# Mutating a minibinder against a DUF4363 protein

The target is a DUF4363 domain-containing protein from Bacillales.

Target sequence: MQTKKYIVPIVLAASLTLSACGTKDNGSGKAKESTIAEGSKEMKQTLTDLKSQLKANDADKVKESGEQLEKSWETFEDGVKEKDADLYEKVETPLHTIEAGAKSKPLDAKTLTNAADELNNVLSKVEKLK

Starting binder sequence: SKEEYLRIIQEYRIIIPHSKEPRRNFGELVFYMLMYAQNNPDKAAKIESIVKKEQKNMPKDPKLAFLKMIDSLEELIKQ

Folding the sequences together gives this model.
Amino acid sequence: MQTKKYIVPIVLAASLTLSACGTKDNGSGKAKESTIAEGSKEMKQTLTDLKSQLKANDADKVKESGEQLEKSWETFEDGVKEKDADLYEKVETPLHTIEAGAKSKPLDAKTLTNAADELNNVLSKVEKLK
Amino acid sequence: SKEEYLRIIQEYRIIIPHSKEPRRNFGELVFYMLMYAQNNPDKAAKIESIVKKEQKNMPKDPKLAFLKMIDSLEELIKQ
Repeated sequence: MQTKKYIVPIVLAASLTLSACGTKDNGSGKAKESTIAEGSKEMKQTLTDLKSQLKANDADKVKESGEQLEKSWETFEDGVKEKDADLYEKVETPLHTIEAGAKSKPLDAKTLTNAADELNNVLSKVEKLK
Repeated sequence: SKEEYLRIIQEYRIIIPHSKEPRRNFGELVFYMLMYAQNNPDKAAKIESIVKKEQKNMPKDPKLAFLKMIDSLEELIKQ
């Protein structure tokens, strides 16, 4: 029996908090930025971790890895979009597929592993952007 | 079930005109469609084709690309 939860988080996702970046001035608001190569490498490591966590059926770690992928992407996604909008879109779809699946219960390890492999392949192209 | 996936598609159809993150919503629906494809392998190749086609249109108009994907997926699932 599945209890379907509608996409309620969309209704409550109104918190546009500029707070951490705007108030610190530590990195002049760029403390979160990474190079495309650094961000891609970080994401590829997270995908390796995710696949291991899926094999272990570790739902808490899988969810954390999905969140980490988004955090990493946010640090360099604008640079990718500027350089190659098509490649940017090729990252966005499997990334958000993984995020959705990483929160699902039960986990669909096969679907998530396939999406992780797709994202890893796209990231190998992303890291070559100049 | 077929009816469950059609309901998911309709929920996204309602959300998309108001969505501030249509690319996120697009990827979310793709997850559910890939789950459907595992249980309906005869449609898996067509689902993948639909996703790839409309993914190419995301840079031009994300909401339109998403709505076109929804229309194509709905038609496929009903058949």

Every structure and binding change described here is a computer prediction, with nothing measured in the lab.

## Candidate 1: R23E

R23E is a predicted loss for binding relative to the starting design, our first reference. Arg23, on binder helix 2, lies against the target's Tyr88, Glu89 and Glu92 and forms a salt bridge with Glu89, although the target's positive Lys81 is nearby. Glutamate loses the bridge and only grazes this acidic patch, which probably repels it. We keep Arg23.

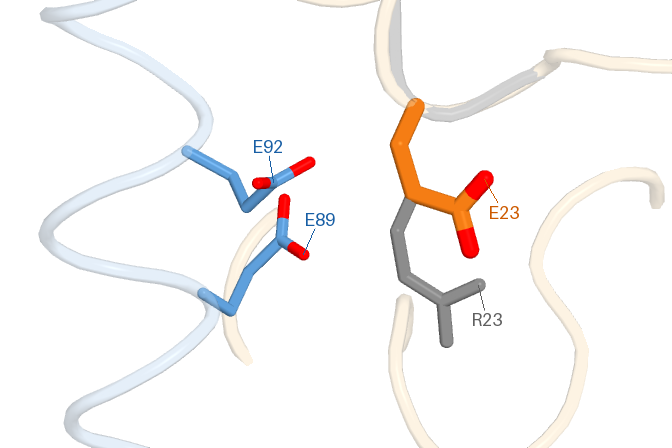
R23E, with the old side chain in gray, the new one in orange, and target residues Glu89 and Glu92 in blue. The close-ups each come from a single predicted structure, whose polar contacts are dashed; the text follows the consensus of the predictions, so the two can differ.

## Candidate 2: F31R

The predicted effect of F31R is that binding gets much weaker. Phe31, on binder helix 2, covers the target's Thr97, Ala100, Gly101, Ser104 and Thr111. With arginine, the binder cannot be placed reliably. These small, uncharged residues plausibly suit a flat ring better than a flexible, charged chain. The reference stands.

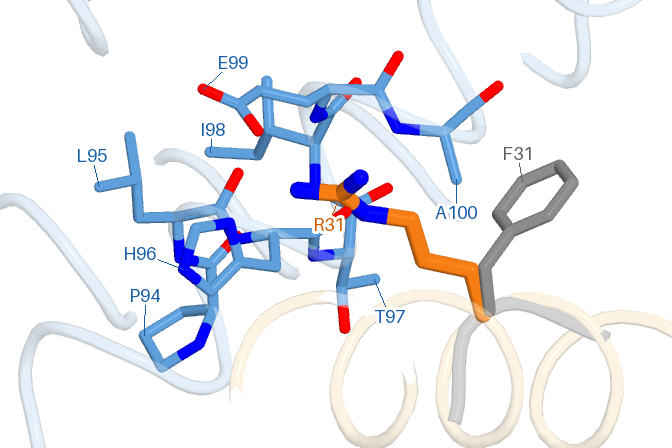
F31R beside target residues His96, Thr97, Glu99 and Ala100.

## Candidate 3: M35V

If we introduce M35V, we can expect tighter binding. On binder helix 2, Met35 only brushes the target's Asp108, whereas valine settles against Tyr6, Asp108 and Thr111. The binder shifts, and its Val30 eases off target Thr93. A compact, branched side chain seems to fit here better than a long one. This candidate becomes the reference.

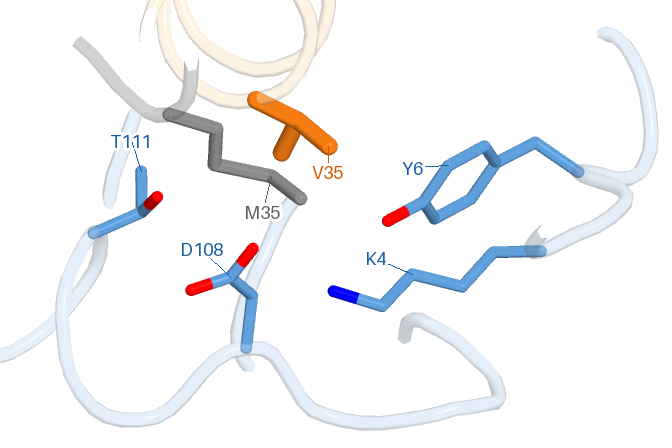
M35V with target residues Lys4, Tyr6, Asp108 and Thr111.

## Candidate 4: E11M

Set against the reference, the E11M variant has inferior predicted binding. Glu11, on binder helix 1, rests on the target's Ile10, while methionine meets Leu12 and Ser15 instead. The binder moves, pulling its Val35 away from target Tyr6 and Asp108. The new hydrophobic contact may cost more elsewhere than it earns, and we drop it.

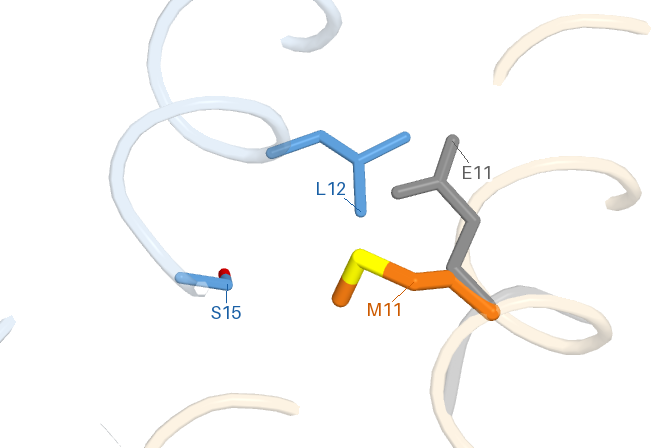
E11M near target residues Leu12 and Ser15.

## Candidate 5: Y5I, R24T, E28T

Together, Y5I, R24T and E28T are a large predicted loss for binding. In the reference, binder Arg24 forms salt bridges with the target's Glu70 and Glu99 and leans on His96. Binder Glu28 touches target Ala100, and binder Tyr5 hardly reaches target Tyr6. No dependable complex emerges for the candidate. Losing the bridges is a reasonable suspect, but none of these mutations is tested alone. All are discarded.

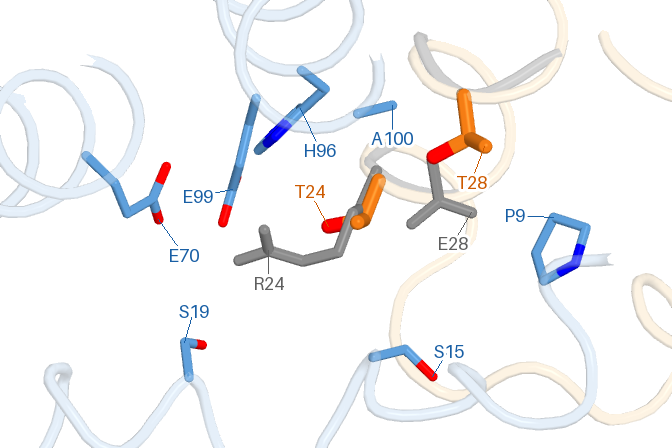
R24T and E28T with target residues Glu70, His96, Glu99 and Ala100.

## Candidate 6: Y5K, R24L, F31R

The expected effect of Y5K, R24L and F31R is far weaker binding. There is no trustworthy arrangement from which to read new contacts. Leucine cannot make the salt bridges of binder Arg24, but F31R is already severely damaging by itself, so we learn little about its companions. The reference is unchanged.

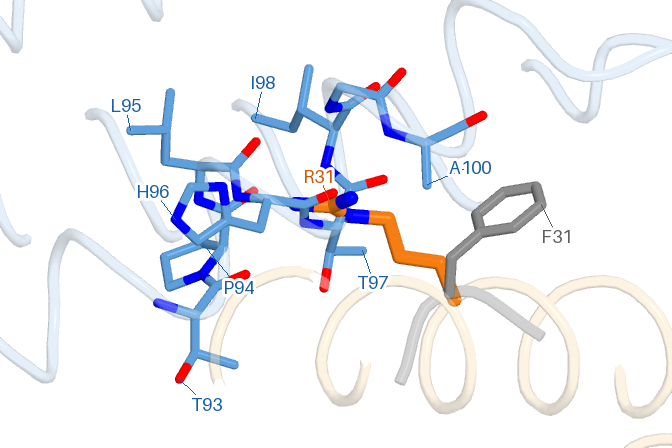
F31R alongside the target stretch from Thr93 to Ala100.

## Candidate 7: R7A, E28R

With R7A and E28R, the prediction is much looser binding. Binder position 7, on helix 1, has no lasting target contact before or after. On helix 2, Arg28 keeps the contact with target Ala100 and adds a salt bridge to Glu99. The binder shifts, so that its Phe31 gains target Ala100 while its Val35 loses Tyr6 and Asp108.

A new salt bridge is therefore no guarantee of improvement. The displaced Val35 may matter, though we cannot say which mutation is responsible. Neither is kept.

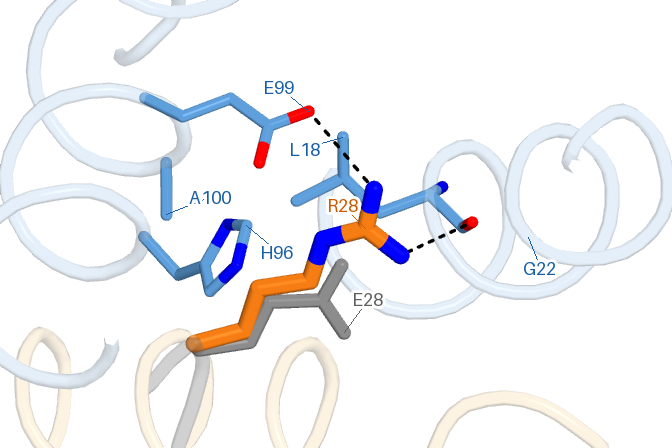
E28R near target residues His96, Glu99 and Ala100.

## Candidate 8: P59A

Compared with the reference, the P59A variant shows superior computed binding. Both proline and alanine at this position on binder helix 3 rest against the target's Glu89, and binder Gln55 loses its hydrogen bond to target Thr93. These contacts do not explain the gain. We carry Ala59 forward.

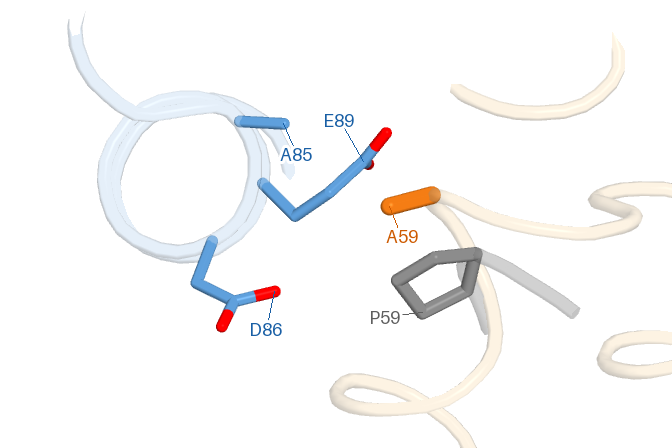
P59A with target residues Ala85, Asp86 and Glu89.

## Candidate 9: N39E

N39E is predicted to be binding-neutral. Asn39, on binder helix 2, has no stable partner on the target, and glutamate only skims the target's Lys4. Opposite charges that scarcely meet probably contribute little. We stay with the reference.

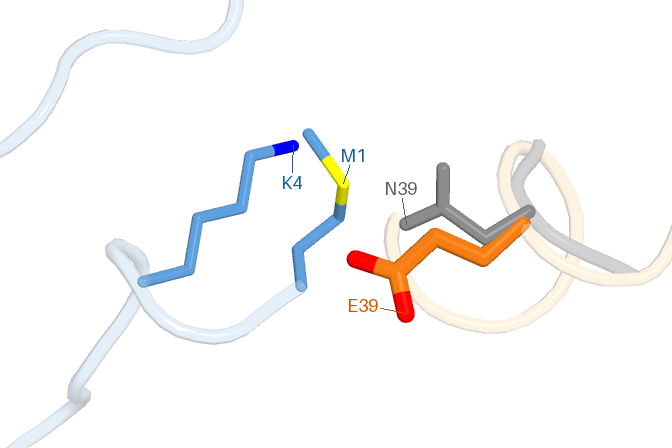
N39E near target residues Met1 and Lys4.

## Candidate 10: I16A, F31Y, N39S

The modelled effect of I16A, F31Y and N39S is that binding gets stronger. Binder Tyr31 retains the ring's contacts with target Thr97, Gly101, Ser104 and Thr111, adds Ala100 and Leu112, and hydrogen-bonds to Ser104. Binder Val35 picks up target Thr111, and binder Gln55 recovers its bond to target Thr93.

Binder positions 16 and 39 make no steady target contact in either form. That makes tyrosine a tempting explanation, but the gain belongs to the set. All three enter the reference.

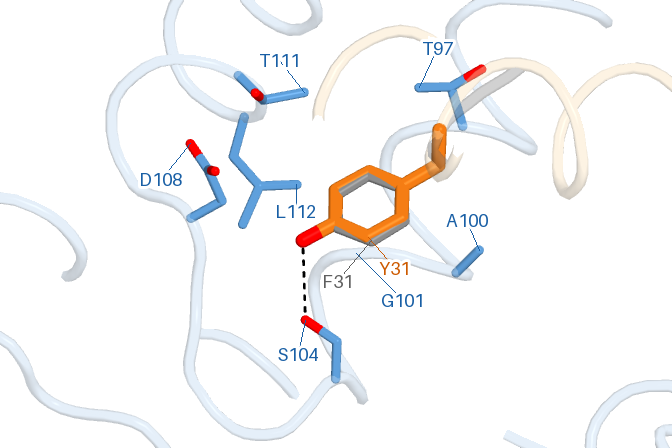
F31Y among target residues Thr97, Ala100, Gly101, Ser104, Thr111 and Leu112.

## Candidate 11: L34F, Q55A, A59R

If we introduce L34F, Q55A and A59R, predicted binding becomes much looser. Binder Phe34 loses most of leucine's contact with target Thr111, and Ala55 gives up glutamine's hydrogen bond to target Thr93. Binder Arg59 stays on target Ala85 and Glu89 and adds a salt bridge to Asp86.

As the binder shifts, its Glu11 meets target Val8 and its Tyr31 trades target Ala100 for a bond to the Asp108 backbone. Its Gln38 loses hydrogen bonds to target Asp108 and Thr111. The losses apparently outweigh the additions, and we discard the set.

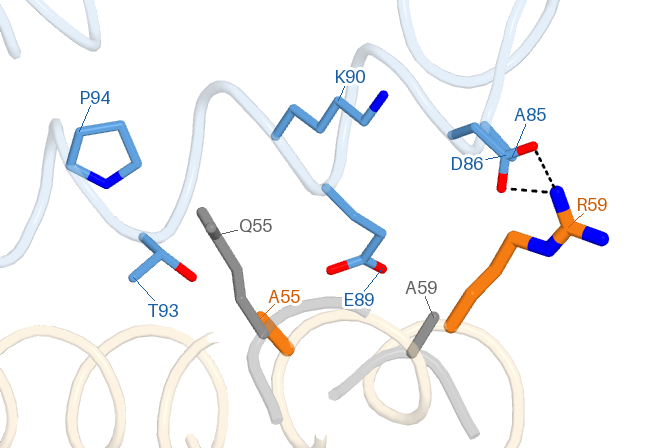
A59R and Q55A with target residues Ala85, Asp86, Glu89 and Thr93.

## Candidate 12: E21F, R23Y, M58H

The variant carrying E21F, R23Y and M58H is far inferior to the reference in predicted binding. It finds no convincing position on the target. Tyrosine cannot replace the salt bridge from binder Arg23 to target Glu89, a residue that binder Met58 also touches. Glu21, in a binder loop, has no regular contact to lose. Suspecting position 23 agrees with candidate 1, but the effects cannot be separated. The reference holds.

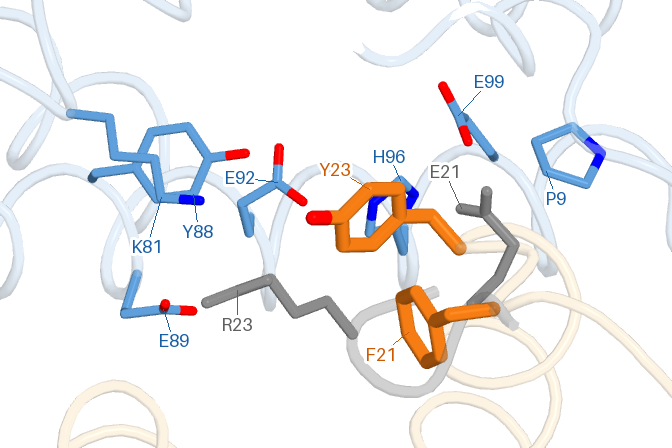
R23Y and E21F near target residues Lys81, Tyr88, Glu89 and Glu92.

## Candidate 13: V30N, Y31Q, M58N

V30N, Y31Q and M58N amount to a large computed loss for binding. Polar amides replace the binder's ring at 31, its methionine against target Glu89, and a valine lightly touching target Thr93 and Thr97. The resulting complex is too uncertain to interpret, although losing the ring is a plausible contributor. We keep none of them.

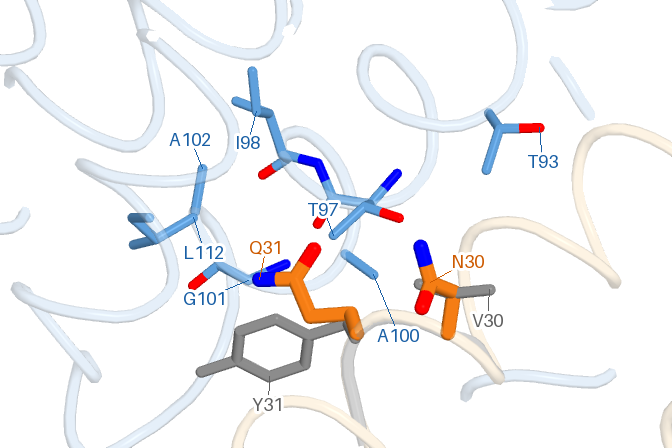
Y31Q and V30N with target residues Thr93, Thr97, Ala100 and Gly101.

## Candidate 14: Y32H

The expected effect of Y32H is that binding gets neither stronger nor weaker. Neither ring at this position on binder helix 2 engages the target consistently, which fits the outcome. Tyr32 stays.

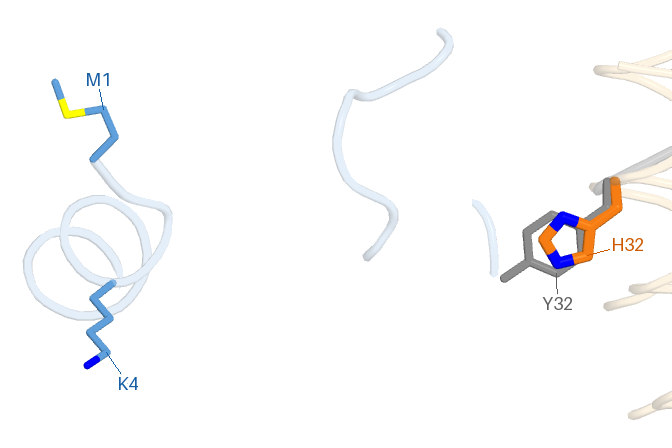
Y32H with target residues Met1 and Lys4.

## Candidate 15: A59P

If we restore proline with A59P, predicted binding holds steady. Either binder residue sits against target Ala85 and Glu89, while a shift moves the packing of binder Gln55 from target Thr93 to Glu89. Alanine's advantage in candidate 8 may thus depend on the surrounding sequence, rather than on proline simply being poor in helices. The reference keeps Ala59.

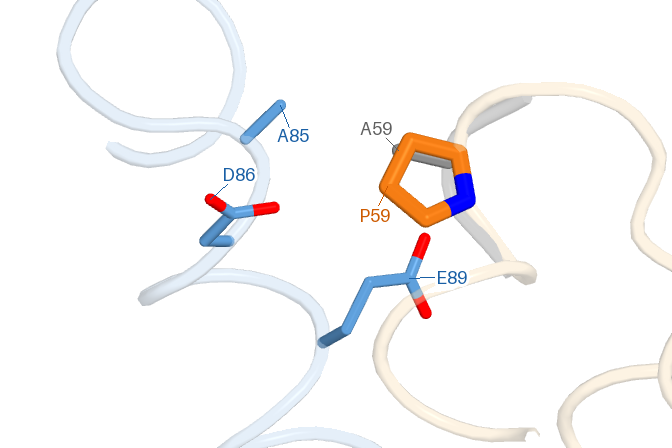
A59P beside target residues Ala85, Asp86 and Glu89.

## Candidate 16: E11K, I14R

The variant with E11K and I14R is essentially indistinguishable from the reference in modelled binding. In this background, neither position on binder helix 1 has a persistent target contact, before or after mutation. The added positive charges seem to find no partner, and we leave them out.

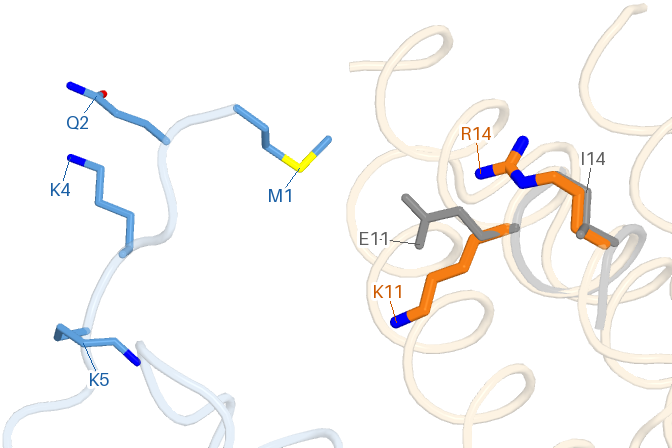
E11K and I14R with target residues Met1, Gln2, Lys4 and Lys5.

## Candidate 17: L34S

L34S is computed to be binding-neutral. Leu34, on binder helix 2, lies against target Thr111, which the smaller serine hardly reaches in the repositioned binder. Leucine's packing therefore appears dispensable. The reference remains as it is.

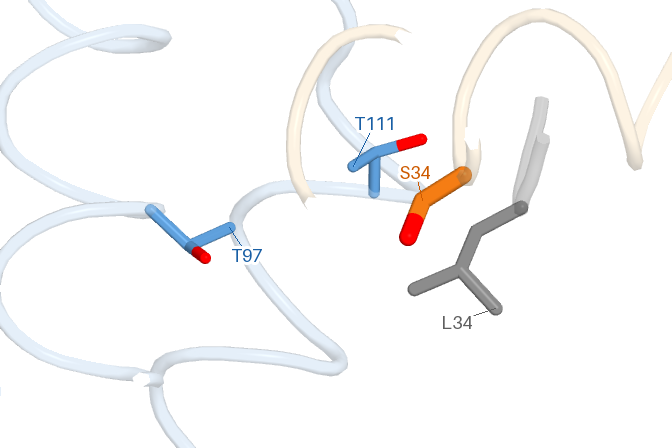
L34S near target residues Thr97 and Thr111.

## Candidate 18: Y31I

Y31I is predicted to make binding much weaker. It removes the binder's ring from the target patch around Thr97, Gly101 and Thr111, along with the hydrogen bond to Ser104, and leaves no reliable binding mode. Isoleucine is hydrophobic, so this single mutation suggests that the patch also needs a broad, flat shape. We retain Tyr31.

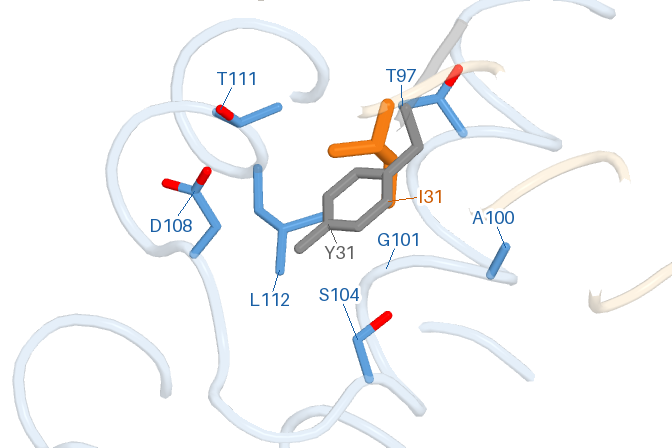
Y31I among target residues Thr97, Ala100, Gly101, Ser104 and Thr111.

## Candidate 19: Y31F, L34R

If we introduce Y31F and L34R, we can expect tighter binding. Binder Arg34 exchanges leucine's contact with target Thr111 for a salt bridge to Glu118. Binder Phe31 gives up target Ala100, Leu112 and the hydrogen bond to Ser104, but stays on its patch and reaches Tyr6 and Asp108.

The binder also shifts, bringing Glu4, Tyr12 and Ile15 of its helix 1 against the target's Lys5, Val8 and Ile10, respectively. Both the bridge and the broader packing may help, but neither mutation is isolated. The pair joins the reference.

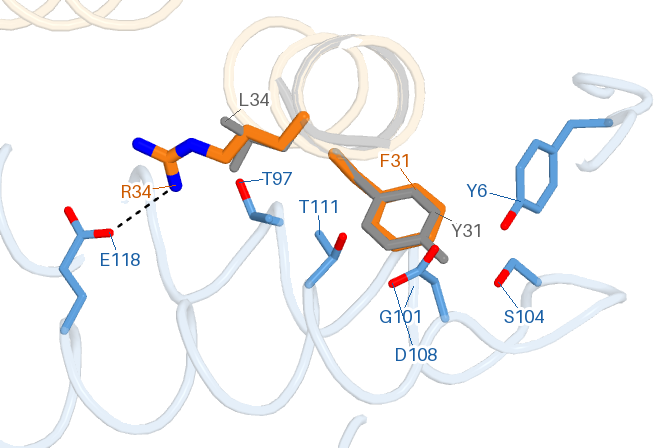
Y31F and L34R with target residues Tyr6, Ser104, Asp108, Thr111 and Glu118.

## What this target wants from a binder

Candidate 19 is the best design overall. It carries I16A, L34R, M35V, N39S and P59A, and is predicted to bind far better than the starting design, with a confidently modelled interface.

Final binder sequence: SKEEYLRIIQEYRIIAPHSKEPRRNFGELVFYMRVYAQSNPDKAAKIESIVKKEQKNMAKDPKLAFLKMIDSLEELIKQ

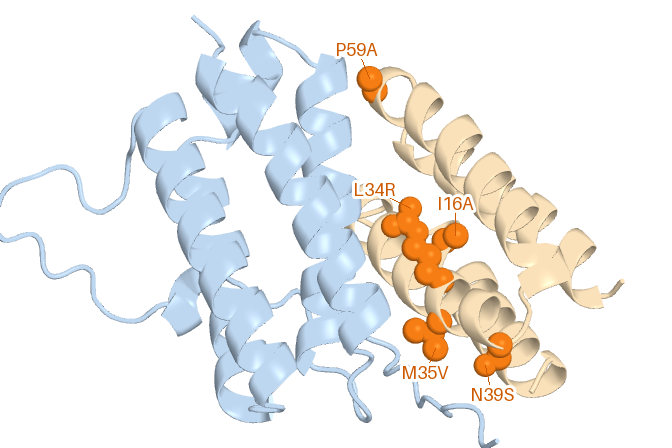
The final complex, with the target in pale blue, the binder in pale orange, and side chains that differ from the start as orange spheres.

The predictions favor an interface built on binder helix 2, with phenylalanine or tyrosine at position 31 covering the small residues around target Gly101. Nearby, they prefer a compact valine at binder position 35 against target Tyr6, Asp108 and Thr111.

They also favor binder arginines facing the target's glutamates: Arg23 with Glu89, Arg24 with Glu70 and Glu99, and Arg34 with Glu118. Of these, only Arg23 is supported by a single mutation. The favored design keeps hydrogen bonds from binder Gln38 to target Asp108 and Thr111, from Gln55 to target Thr93, and from the Gly27 backbone to target Thr97. Its Ile8, Tyr12 and Ile15 give the target's Val8 and Ile10 a hydrophobic surface, though these supporting contacts are not tested individually.

The predictions argue against a nonaromatic residue at binder position 31, a negative charge at 23, and new contacts that come at the expense of Val35's packing or Gln38's hydrogen bonds.